# Substitutions in a minibinder against a universal stress protein

The target, a universal stress protein: MQRILVAHDGSKASDKALRKALEIALSMNSSLTVLAVVPELYLTELSDADRQRITEVLKRETEDNMERIRKSLSGKPIEIKFLVREGDPAEKILETAHKMKVDLIVTGSHGKHGTKKFLIGSVSAKVVEYSKCPVLVVK

The starting binder, 63 residues long: MSLLKQIQLAYEFFEKEYGDELNNGEYKMKMRLVESTPDKLKAIVYLEDKDGNQLAEYPITYV

This is the structural model for those sequences.
């Protein structure tokens, strides 16, 4: 276990996933990559200016969340990388895992009452289905 | 409250009654704007069936 990727979308579920990924990385002396994806939303009947404004807000919120995470992980005795991508969350998680040759993907759960259909849709389900490496879905 | 969090809450609200249809992609969650100024964004997140009918809505305000 050398390289761990954790996806973080700002939700409580992804906070739990991050804590578990960090615990595993510290235990195994692995490197950790924290990935945030600025989602492309299903926006209808919007002007280009309104689409751009919503996208800018989501990008800023993602970047602010990443800064919070960066501060909370300061001083940990492992290598930690922080990446921000834009697009479909499942696609970007899988692409990043492949490019970096990740040994484990860690993601938050989407129970019966989860948020898997709008922003992240069935992100964990798609990641599990298409991943070439092990995936840990944290409850 | 962040825009992402409010969108997540809207999903959870719809999931209580329409969870199966949301999870299998039968119904779609969409967004339209009501007001967009530099200081405020008001939007409606709504649930749409296969035929394009609005089934439910959830208002969002981001300041």
């Amino acid at each position: 276990m050398q390289r761990i990727l954790v996806a973080h979308d700002g939700s409580k579920a992804s906070d739990k996933a991050l804590r578990k990924a960090l615990e595993i990385a510290l235990s195994m002396n692995s490197s950790l990559t924290v990935l945030a994806v600025v989602p492309e939303l299903y926006l209808t009947e919007l002007s280009d200016a309104d689409r751009q404004r919503i996208t800018e807000v989501l990008k800023r919120e993602t970047e602010d969340n990443m800064e919070r995470i960066r501060k909370s992980l300061s001083g940990k005795p492992i290598e930690i990388k922080f990446l921000v991508r834009e697009g479909d969350p499942a696609e970007k998680i899988l692409e990043t895992a492949h490019k970096m040759k990740v040994d484990l993907i860690v993601t938050g759960s989407h129970g019966k009452h989860g948020t898997k259909k709008f922003l992240i849709g069935s992100v964990s389900a798609k990641v599990v289905e298409y991943s070439k490496c092990p995936v840990l879905v944290v409850k | 409250m962040s825009l992402l969090k409010q969108i997540q809450l809207a999903y959870e609200f719809f999931e209580k009654e329409y969870g199966d249809e949301l999870n299998n992609g039968e119904y779609k969650m969409k967004m339209r704007l009501v007001e967009s100024t530099p200081d405020k964004l008001k939007a409606i997140v709504y649930l749409e069936d296969k035929d394009g009918n609005q089934l439910a809505e959830y208002p969002i305000t981001y300041v």

The site includes a target helix bearing nonpolar I54, V57 and L58 between charged D50, R53 and E61, along with the preceding loop from E40 to L46. The starting binder meets it with its first helix and three strands, and also touches target residues T115 to F118.

All structures and binding changes here are computed predictions, not measurements. Each mutant is made from and compared with the baseline, the best design so far.

## I to L at position 7

Binder I7, in the first helix, rests against target F118. What does its isomer leucine do?

Predicted affinity is about the same, so the baseline stays. L7 touches target L41 and L58 instead, perhaps trading one nonpolar contact for an equivalent one.

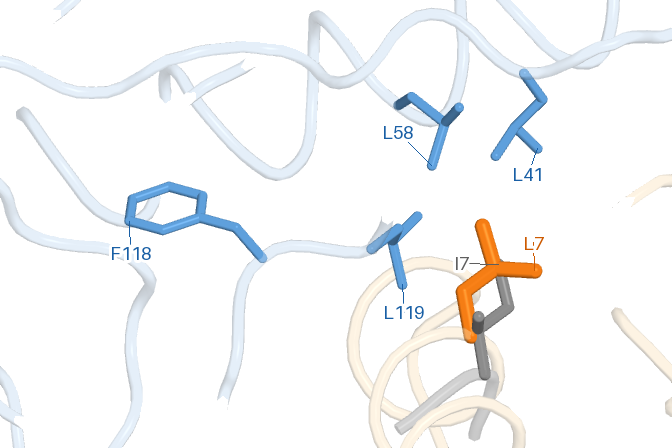
I to L at position 7, with the old side chain gray, the new one orange, and target L41, L58, F118 and L119 blue. Throughout, dashed lines are the polar contacts of just the one model drawn; only those that persist from model to model count as bonds in the text.

## M to V at position 31

Binder M31, on the first strand, touches target L43 and I54. How does a shorter, branched side chain fare?

Affinity is expected to hold level, and M31 stays. In a shifted pose, V31 meets target L41 and L43 and forms backbone hydrogen bonds with Y42 and T44, which may offset losing I54.

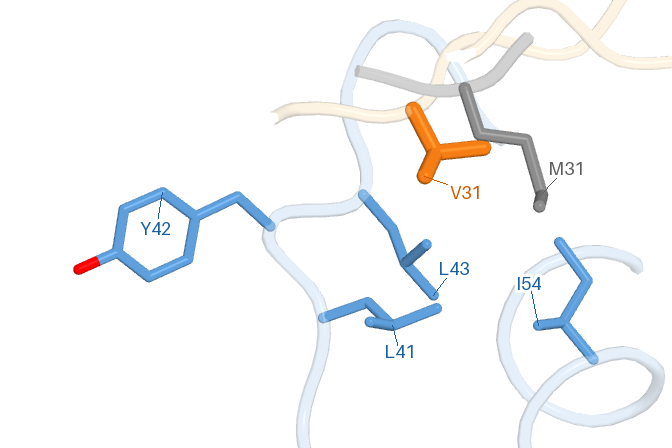
M to V at position 31, beside target L41, Y42, L43 and I54.

## L to Y at position 22

Binder L22 lies against target K117 and hydrogen-bonds to it through the backbone. Does an aromatic ring make a difference?

No real change in affinity is predicted, and L22 remains. The binder shifts and Y22 finds no lasting partner, suggesting that the K117 contact is dispensable.

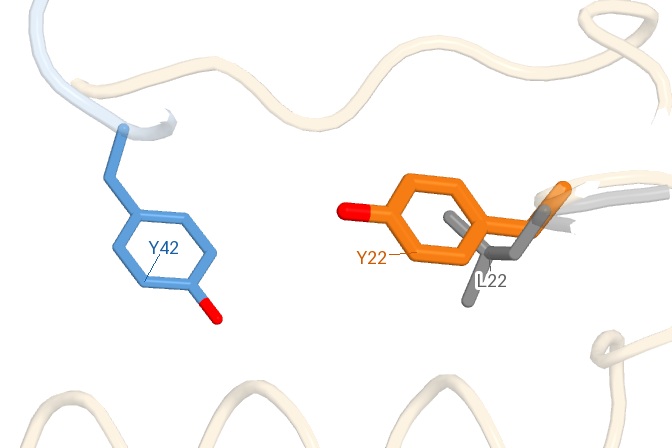
L to Y at position 22, with the old binder overlaid on the new pose and target Y42 shown.

## L to V at position 33

Binder L33, on the first strand, touches target L46, D50 and I54. What follows from trimming it by one carbon?

The substitution is expected to enhance affinity, and this mutant becomes the baseline. V33 keeps only the D50 contact, while the pose shifts and binder I7 reaches target L41. Valine suits strands and may let the binder settle more comfortably.

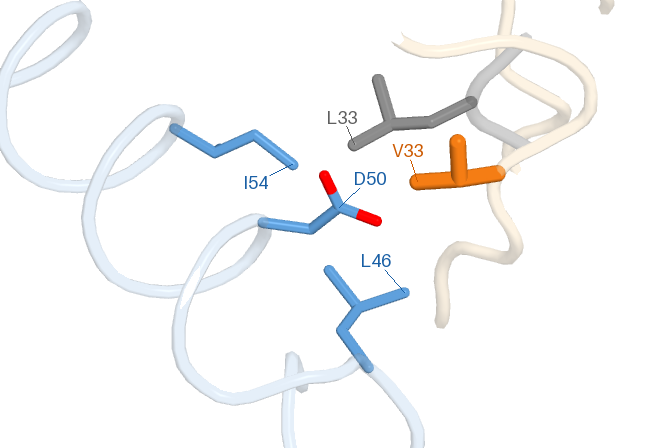
L to V at position 33, near target L46, D50 and I54.

## L to K at position 4, M to I at position 29, L to D at position 41

Binder L4 touches target V38, L58 and E61. Binder M29 meets target L41 and pairs with the backbone of Y42, while the binder's own L41 touches target I54. What happens when all three change?

Predicted affinity falls sharply, and the mutant is dropped. It cannot be placed reliably on the target. Putting charges into two largely nonpolar contacts is a plausible cause, though the three effects cannot be separated.

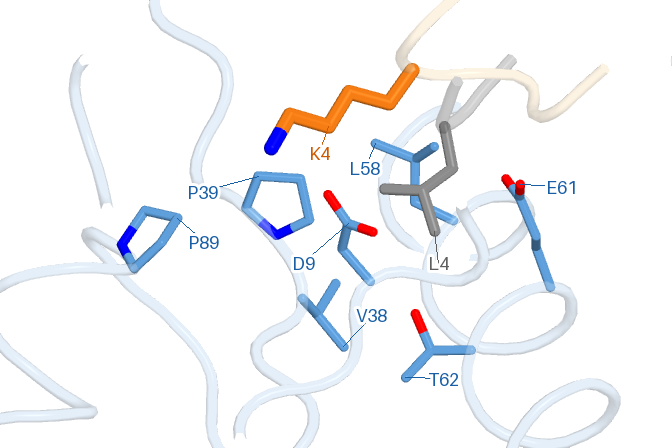
L to K at position 4, among target residues including V38, P39, L58 and E61.

## K to H at position 28

Binder K28, on the first strand, leans on target Y42. How does histidine compare?

Expected affinity is essentially unchanged, so K28 stays. H28 makes no consistent contact, which suggests that this touch on Y42 contributes little.

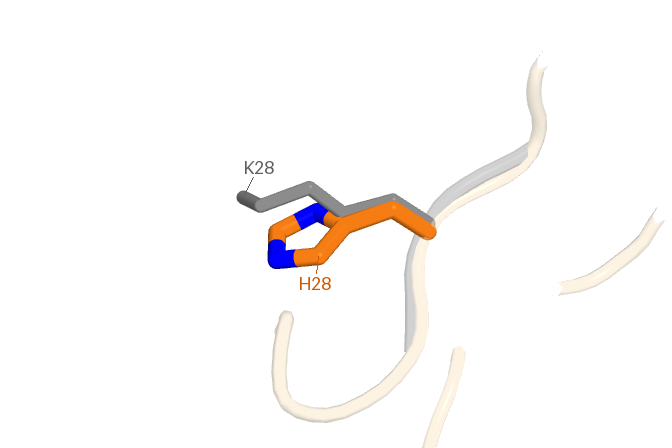
K to H at position 28, with the old binder overlaid on the new pose and no target residue near enough to draw.

## D to V at position 20

Binder D20, in the first helix, has no regular partner on the target. Does replacing it matter?

Valine is expected to enhance affinity and joins V33 in the baseline. It has no regular partner either, so contacts do not explain the gain. Removing a negative charge might act indirectly.

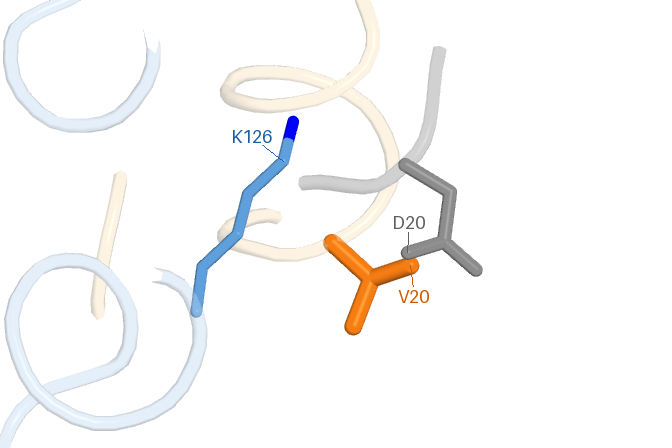
D to V at position 20, with target K126.

## S to N at position 36

Binder S36 hydrogen-bonds to target D50 and R53. What does a larger polar side chain do?

It is expected to reduce affinity, and serine is retained. N36 bonds to the same partners, but binder L41 loses target I54. The added bulk may disturb the packing nearby.

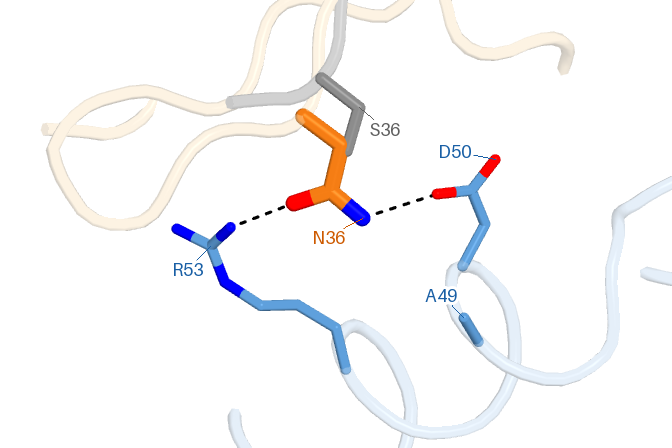
S to N at position 36, beside target A49, D50 and R53.

## E to M at position 15

Binder E15, in the first helix, hydrogen-bonds to target S122. What if it becomes nonpolar?

Modelled affinity holds steady, and the baseline keeps E15. M15 rests against S122, so packing apparently serves about as well as the hydrogen bond.

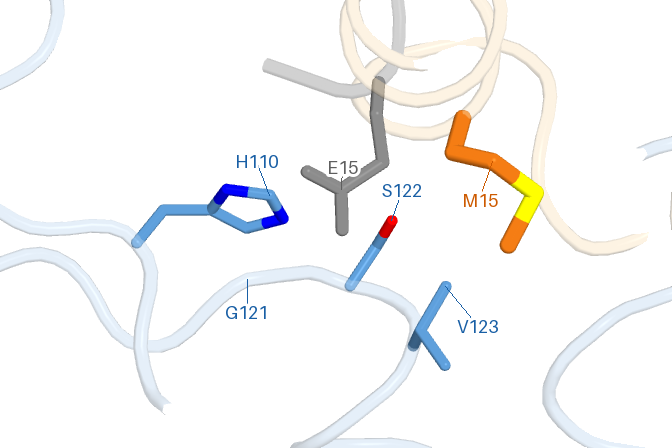
E to M at position 15, near target H110, G121, S122 and V123.

## M to W at position 31

Binder M31 now sits among target L41, L43 and I54, its backbone paired with Y42. How does tryptophan fare here?

A large loss of affinity is predicted, and M31 stays. W31 adds target L46 to its contacts but loses the backbone pairing. The pose shifts, separating binder L3, L4 and I7 from target I54, V38 and L41, respectively. The ring is probably too bulky to let strand and helix both seat properly.

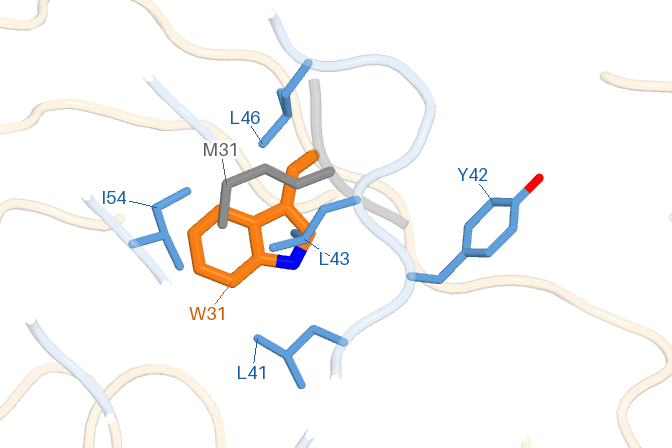
M to W at position 31, among target L41, Y42, L43, L46 and I54.

## L to K at position 3

Binder L3 covers target I54, V57 and L58, with a backbone hydrogen bond to E61. What is the effect of lysine?

This substitution is expected to reduce affinity greatly and is discarded. No dependable bound arrangement emerges. The likely reason is that a charged group is costly to bury against this nonpolar face of the target helix.

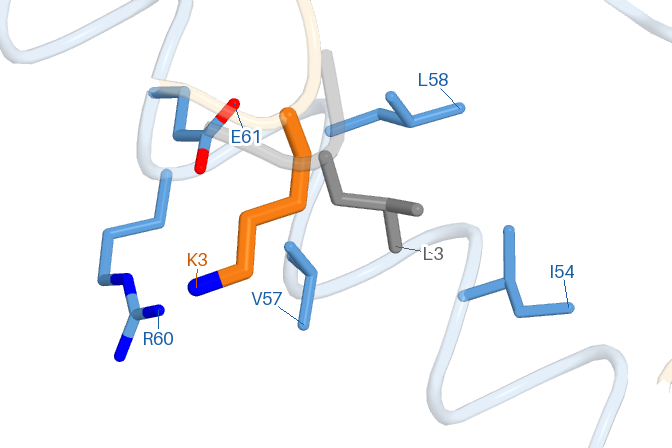
L to K at position 3, facing target I54, V57, L58, R60 and E61.

## E to D at position 12

Binder E12 touches target H110 and lies near the similarly charged D9. What does shortening it do?

Predicted affinity hardly moves, leaving E12 in place. D12 has no persistent contact, so relief from repulsion may balance the lost packing.

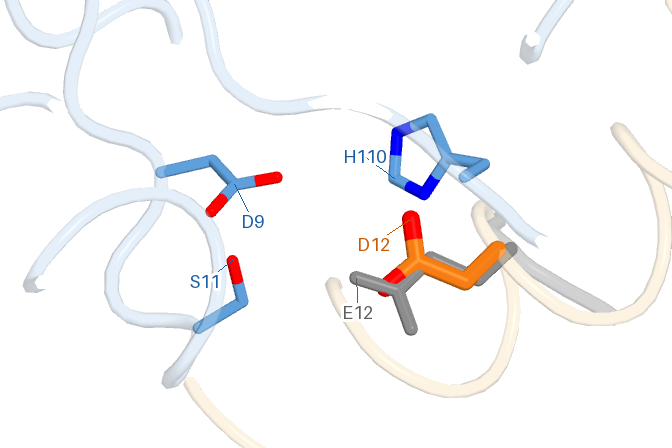
E to D at position 12, near target D9, S11 and H110.

## K to V at position 28

Binder K28 still leans on target Y42. How does valine do in its place?

It is expected to reduce affinity steeply, so K28 remains. V28 has no stable partner, and in the shifted pose binder L3, L4 and Y11 lose target I54, V38 and P39, respectively. Histidine gives up Y42 without penalty, so the wider shift is the likelier cause. The contacts do not show why valine provokes it.

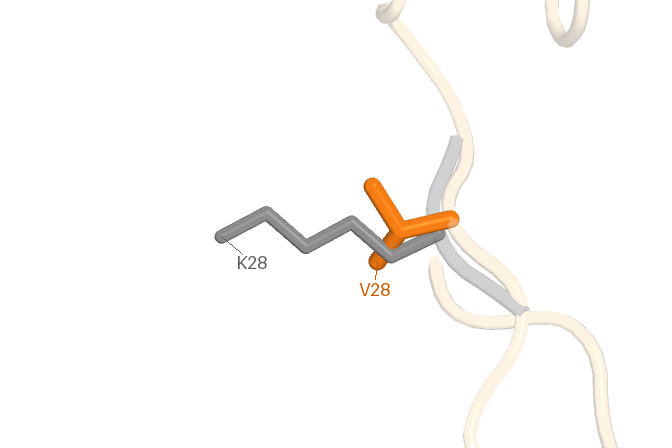
K to V at position 28, with the old binder overlaid on the new pose and no target residue within drawing range.

## K to Y at position 5, Y to M at position 11, L to W at position 41

Binder K5 grazes target S11, binder Y11 touches target P39 and P89, and binder L41 meets target I54. What comes of redistributing the aromatic rings?

Computed affinity drops a long way, and none of the three is kept. Y5 reaches target K112, M11 retains P89 but loses P39, and W41 touches target R53 and I54. Poorer packing on the prolines or crowding by tryptophan could be responsible, but neither is tested alone.

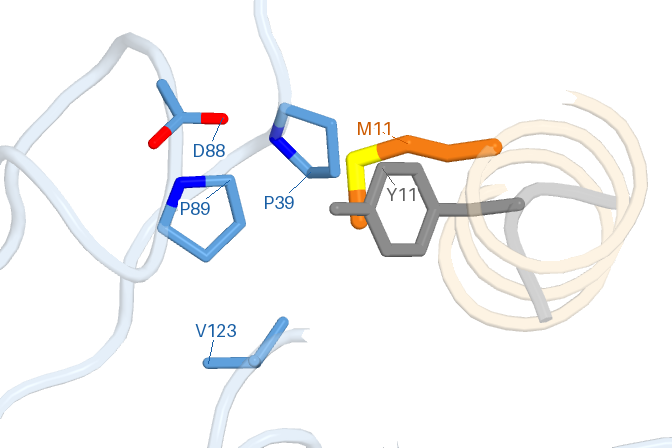
Y to M at position 11, beside target P39, D88, P89 and V123.

## N to Q at position 24

Binder N24 makes no sustained contact with the target. Does one more methylene group matter?

Affinity is expected to stay much the same, and N24 is retained. Q24 just brushes target D88, probably too lightly to count.

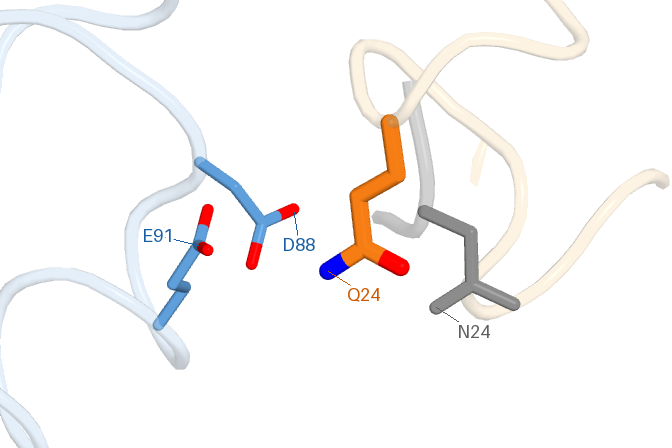
N to Q at position 24, with the old binder overlaid on the new pose near target D88 and E91.

## K to Y at position 28, K to Q at position 40, Y to H at position 62

Binder K28 touches target Y42, binder K40 skims target R53, and binder Y62 rests on target V57. How do these substitutions fare together?

They are expected to reduce affinity severely, and the baseline stands. Each new residue keeps its predecessor's partner, but target E45 loses a salt bridge to binder K30 and a hydrogen bond to binder Y46. Those losses may contribute, although a repulsion between E45 and binder E48 also disappears. No single substitution can be blamed.

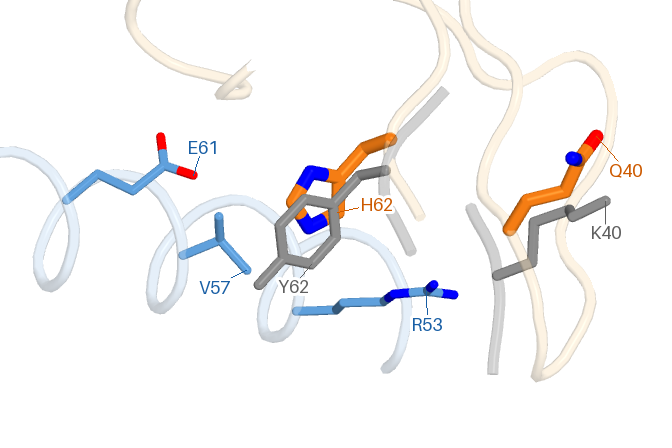
Y to H at position 62 and K to Q at position 40, with target R53, V57 and E61.

## E to M at position 15, N to Y at position 23, M to L at position 31

Binder E15 hydrogen-bonds to target S122, and binder N23 touches target D88. Binder M31 contacts target L41, L43 and I54 and pairs with Y42. What does this combination do?

It is expected to enhance affinity, and all three substitutions enter the baseline. M15 rests on S122, while Y23 spreads across target A90, E91, L94, K126 and Y130. L31 touches target L41, L46 and I54 and preserves the backbone pairing.

The tyrosine is an appealing explanation, since its ring can cover both nonpolar residues and the carbon stems of charged ones. M15 alone makes little difference, but the contributions of Y23 and L31 remain entangled.

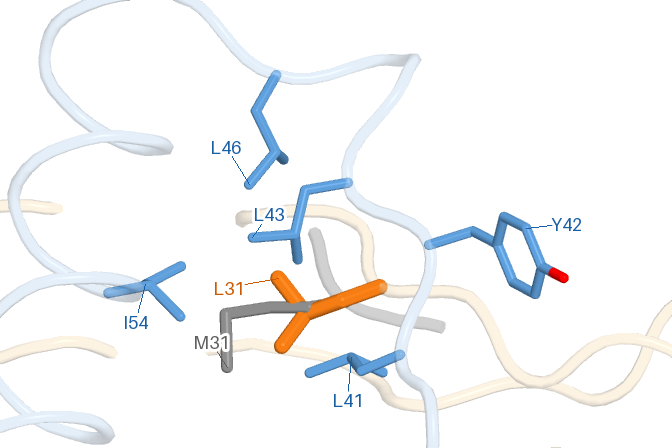
M to L at position 31, among target L41, Y42, L43, L46 and I54.

## Q to D at position 8, Y to R at position 23, L to V at position 41

Binder Q8 touches target P39 and hydrogen-bonds to the backbone of D9. Binder Y23 covers the patch around target L94 and Y130, and binder L41 meets target I54. What do two new charges and a shorter side chain bring?

Predicted affinity declines, so the mutant is set aside. D8 loses the hydrogen bond and sits near negatively charged D9. R23 forms a salt bridge with target D88, but leaves most of the patch and lies close to positive K126. V41 touches target R53 instead of I54. Any of these could contribute to the loss.

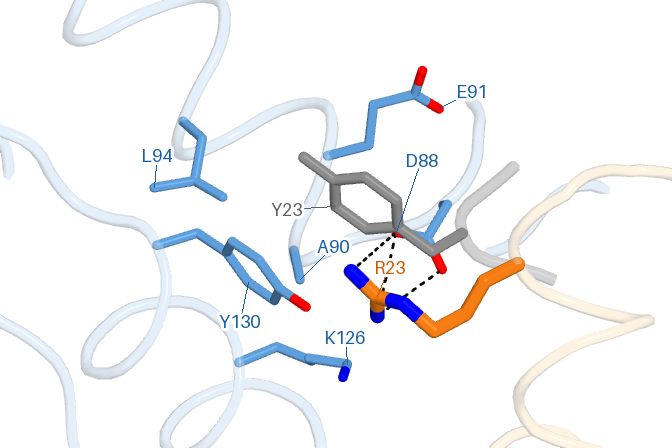
Y to R at position 23, near target D88, A90, E91, L94, K126 and Y130.

## L to M at position 9

Binder L9, in the first helix, has no settled contact with the target. What does a longer, flexible side chain do?

Expected affinity is about level, and L9 stays. M9 reaches target H113 and binder Y62 gains a hydrogen bond to target R60, but these contacts appear to add little.

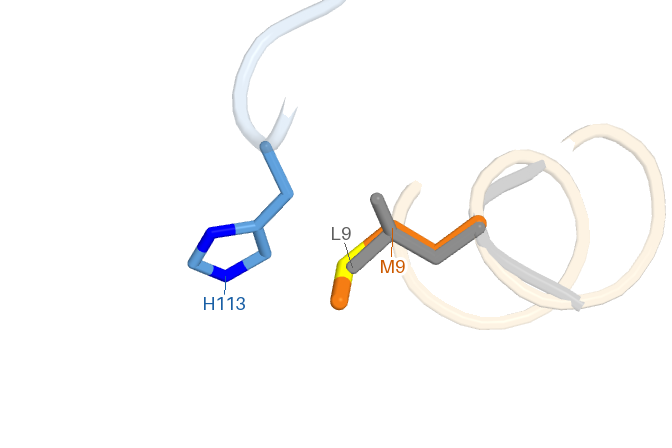
L to M at position 9, with target H113.

## The resulting design and what the target wants

The best design overall: MSLLKQIQLAYEFFMKEYGVELYNGEYKMKLRVVESTPDKLKAIVYLEDKDGNQLAEYPITYV

It carries E to M at position 15, D to V at position 20, N to Y at position 23, M to L at position 31 and L to V at position 33. Together these are expected to enhance affinity greatly over the start, and the interface is modelled with confidence.

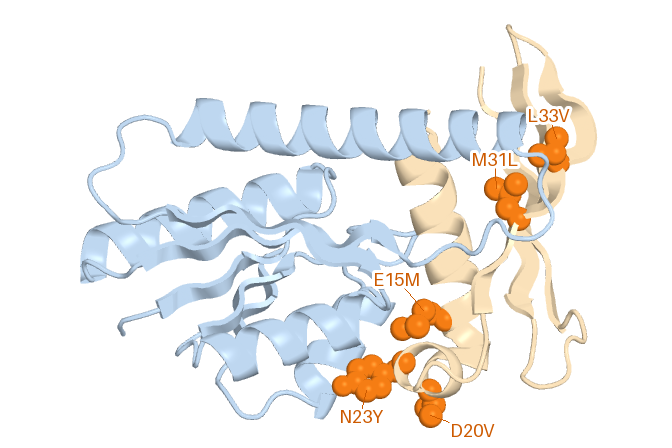
The whole final complex, with the target pale blue, the binder pale orange, and side chains that differ from the start as orange spheres.

The predictions favor nonpolar cover for target I54, V57 and L58. Binder L3 has the clearest support, while the case for binder L4, L41 and Y62 rests on combined substitutions. They also favor a first strand whose backbone pairs with target Y42 at binder positions 29 and 31, with a moderately sized nonpolar side chain at 31, valine at 33 and a small serine at 36.

Along the binder helix, the favored design has Q8 and Y11 against target P39 and Y23 on the patch around target L94 and Y130, although none is tested in isolation. Valine is preferred to aspartate at position 20 for reasons the contacts leave open.

The predictions argue against lysine at binder position 3, valine at 28, tryptophan at 31 and asparagine at 36, and more tentatively against charges at 4 and 41. They favor a new contact only when the rest of the helix and strand packing largely survives it.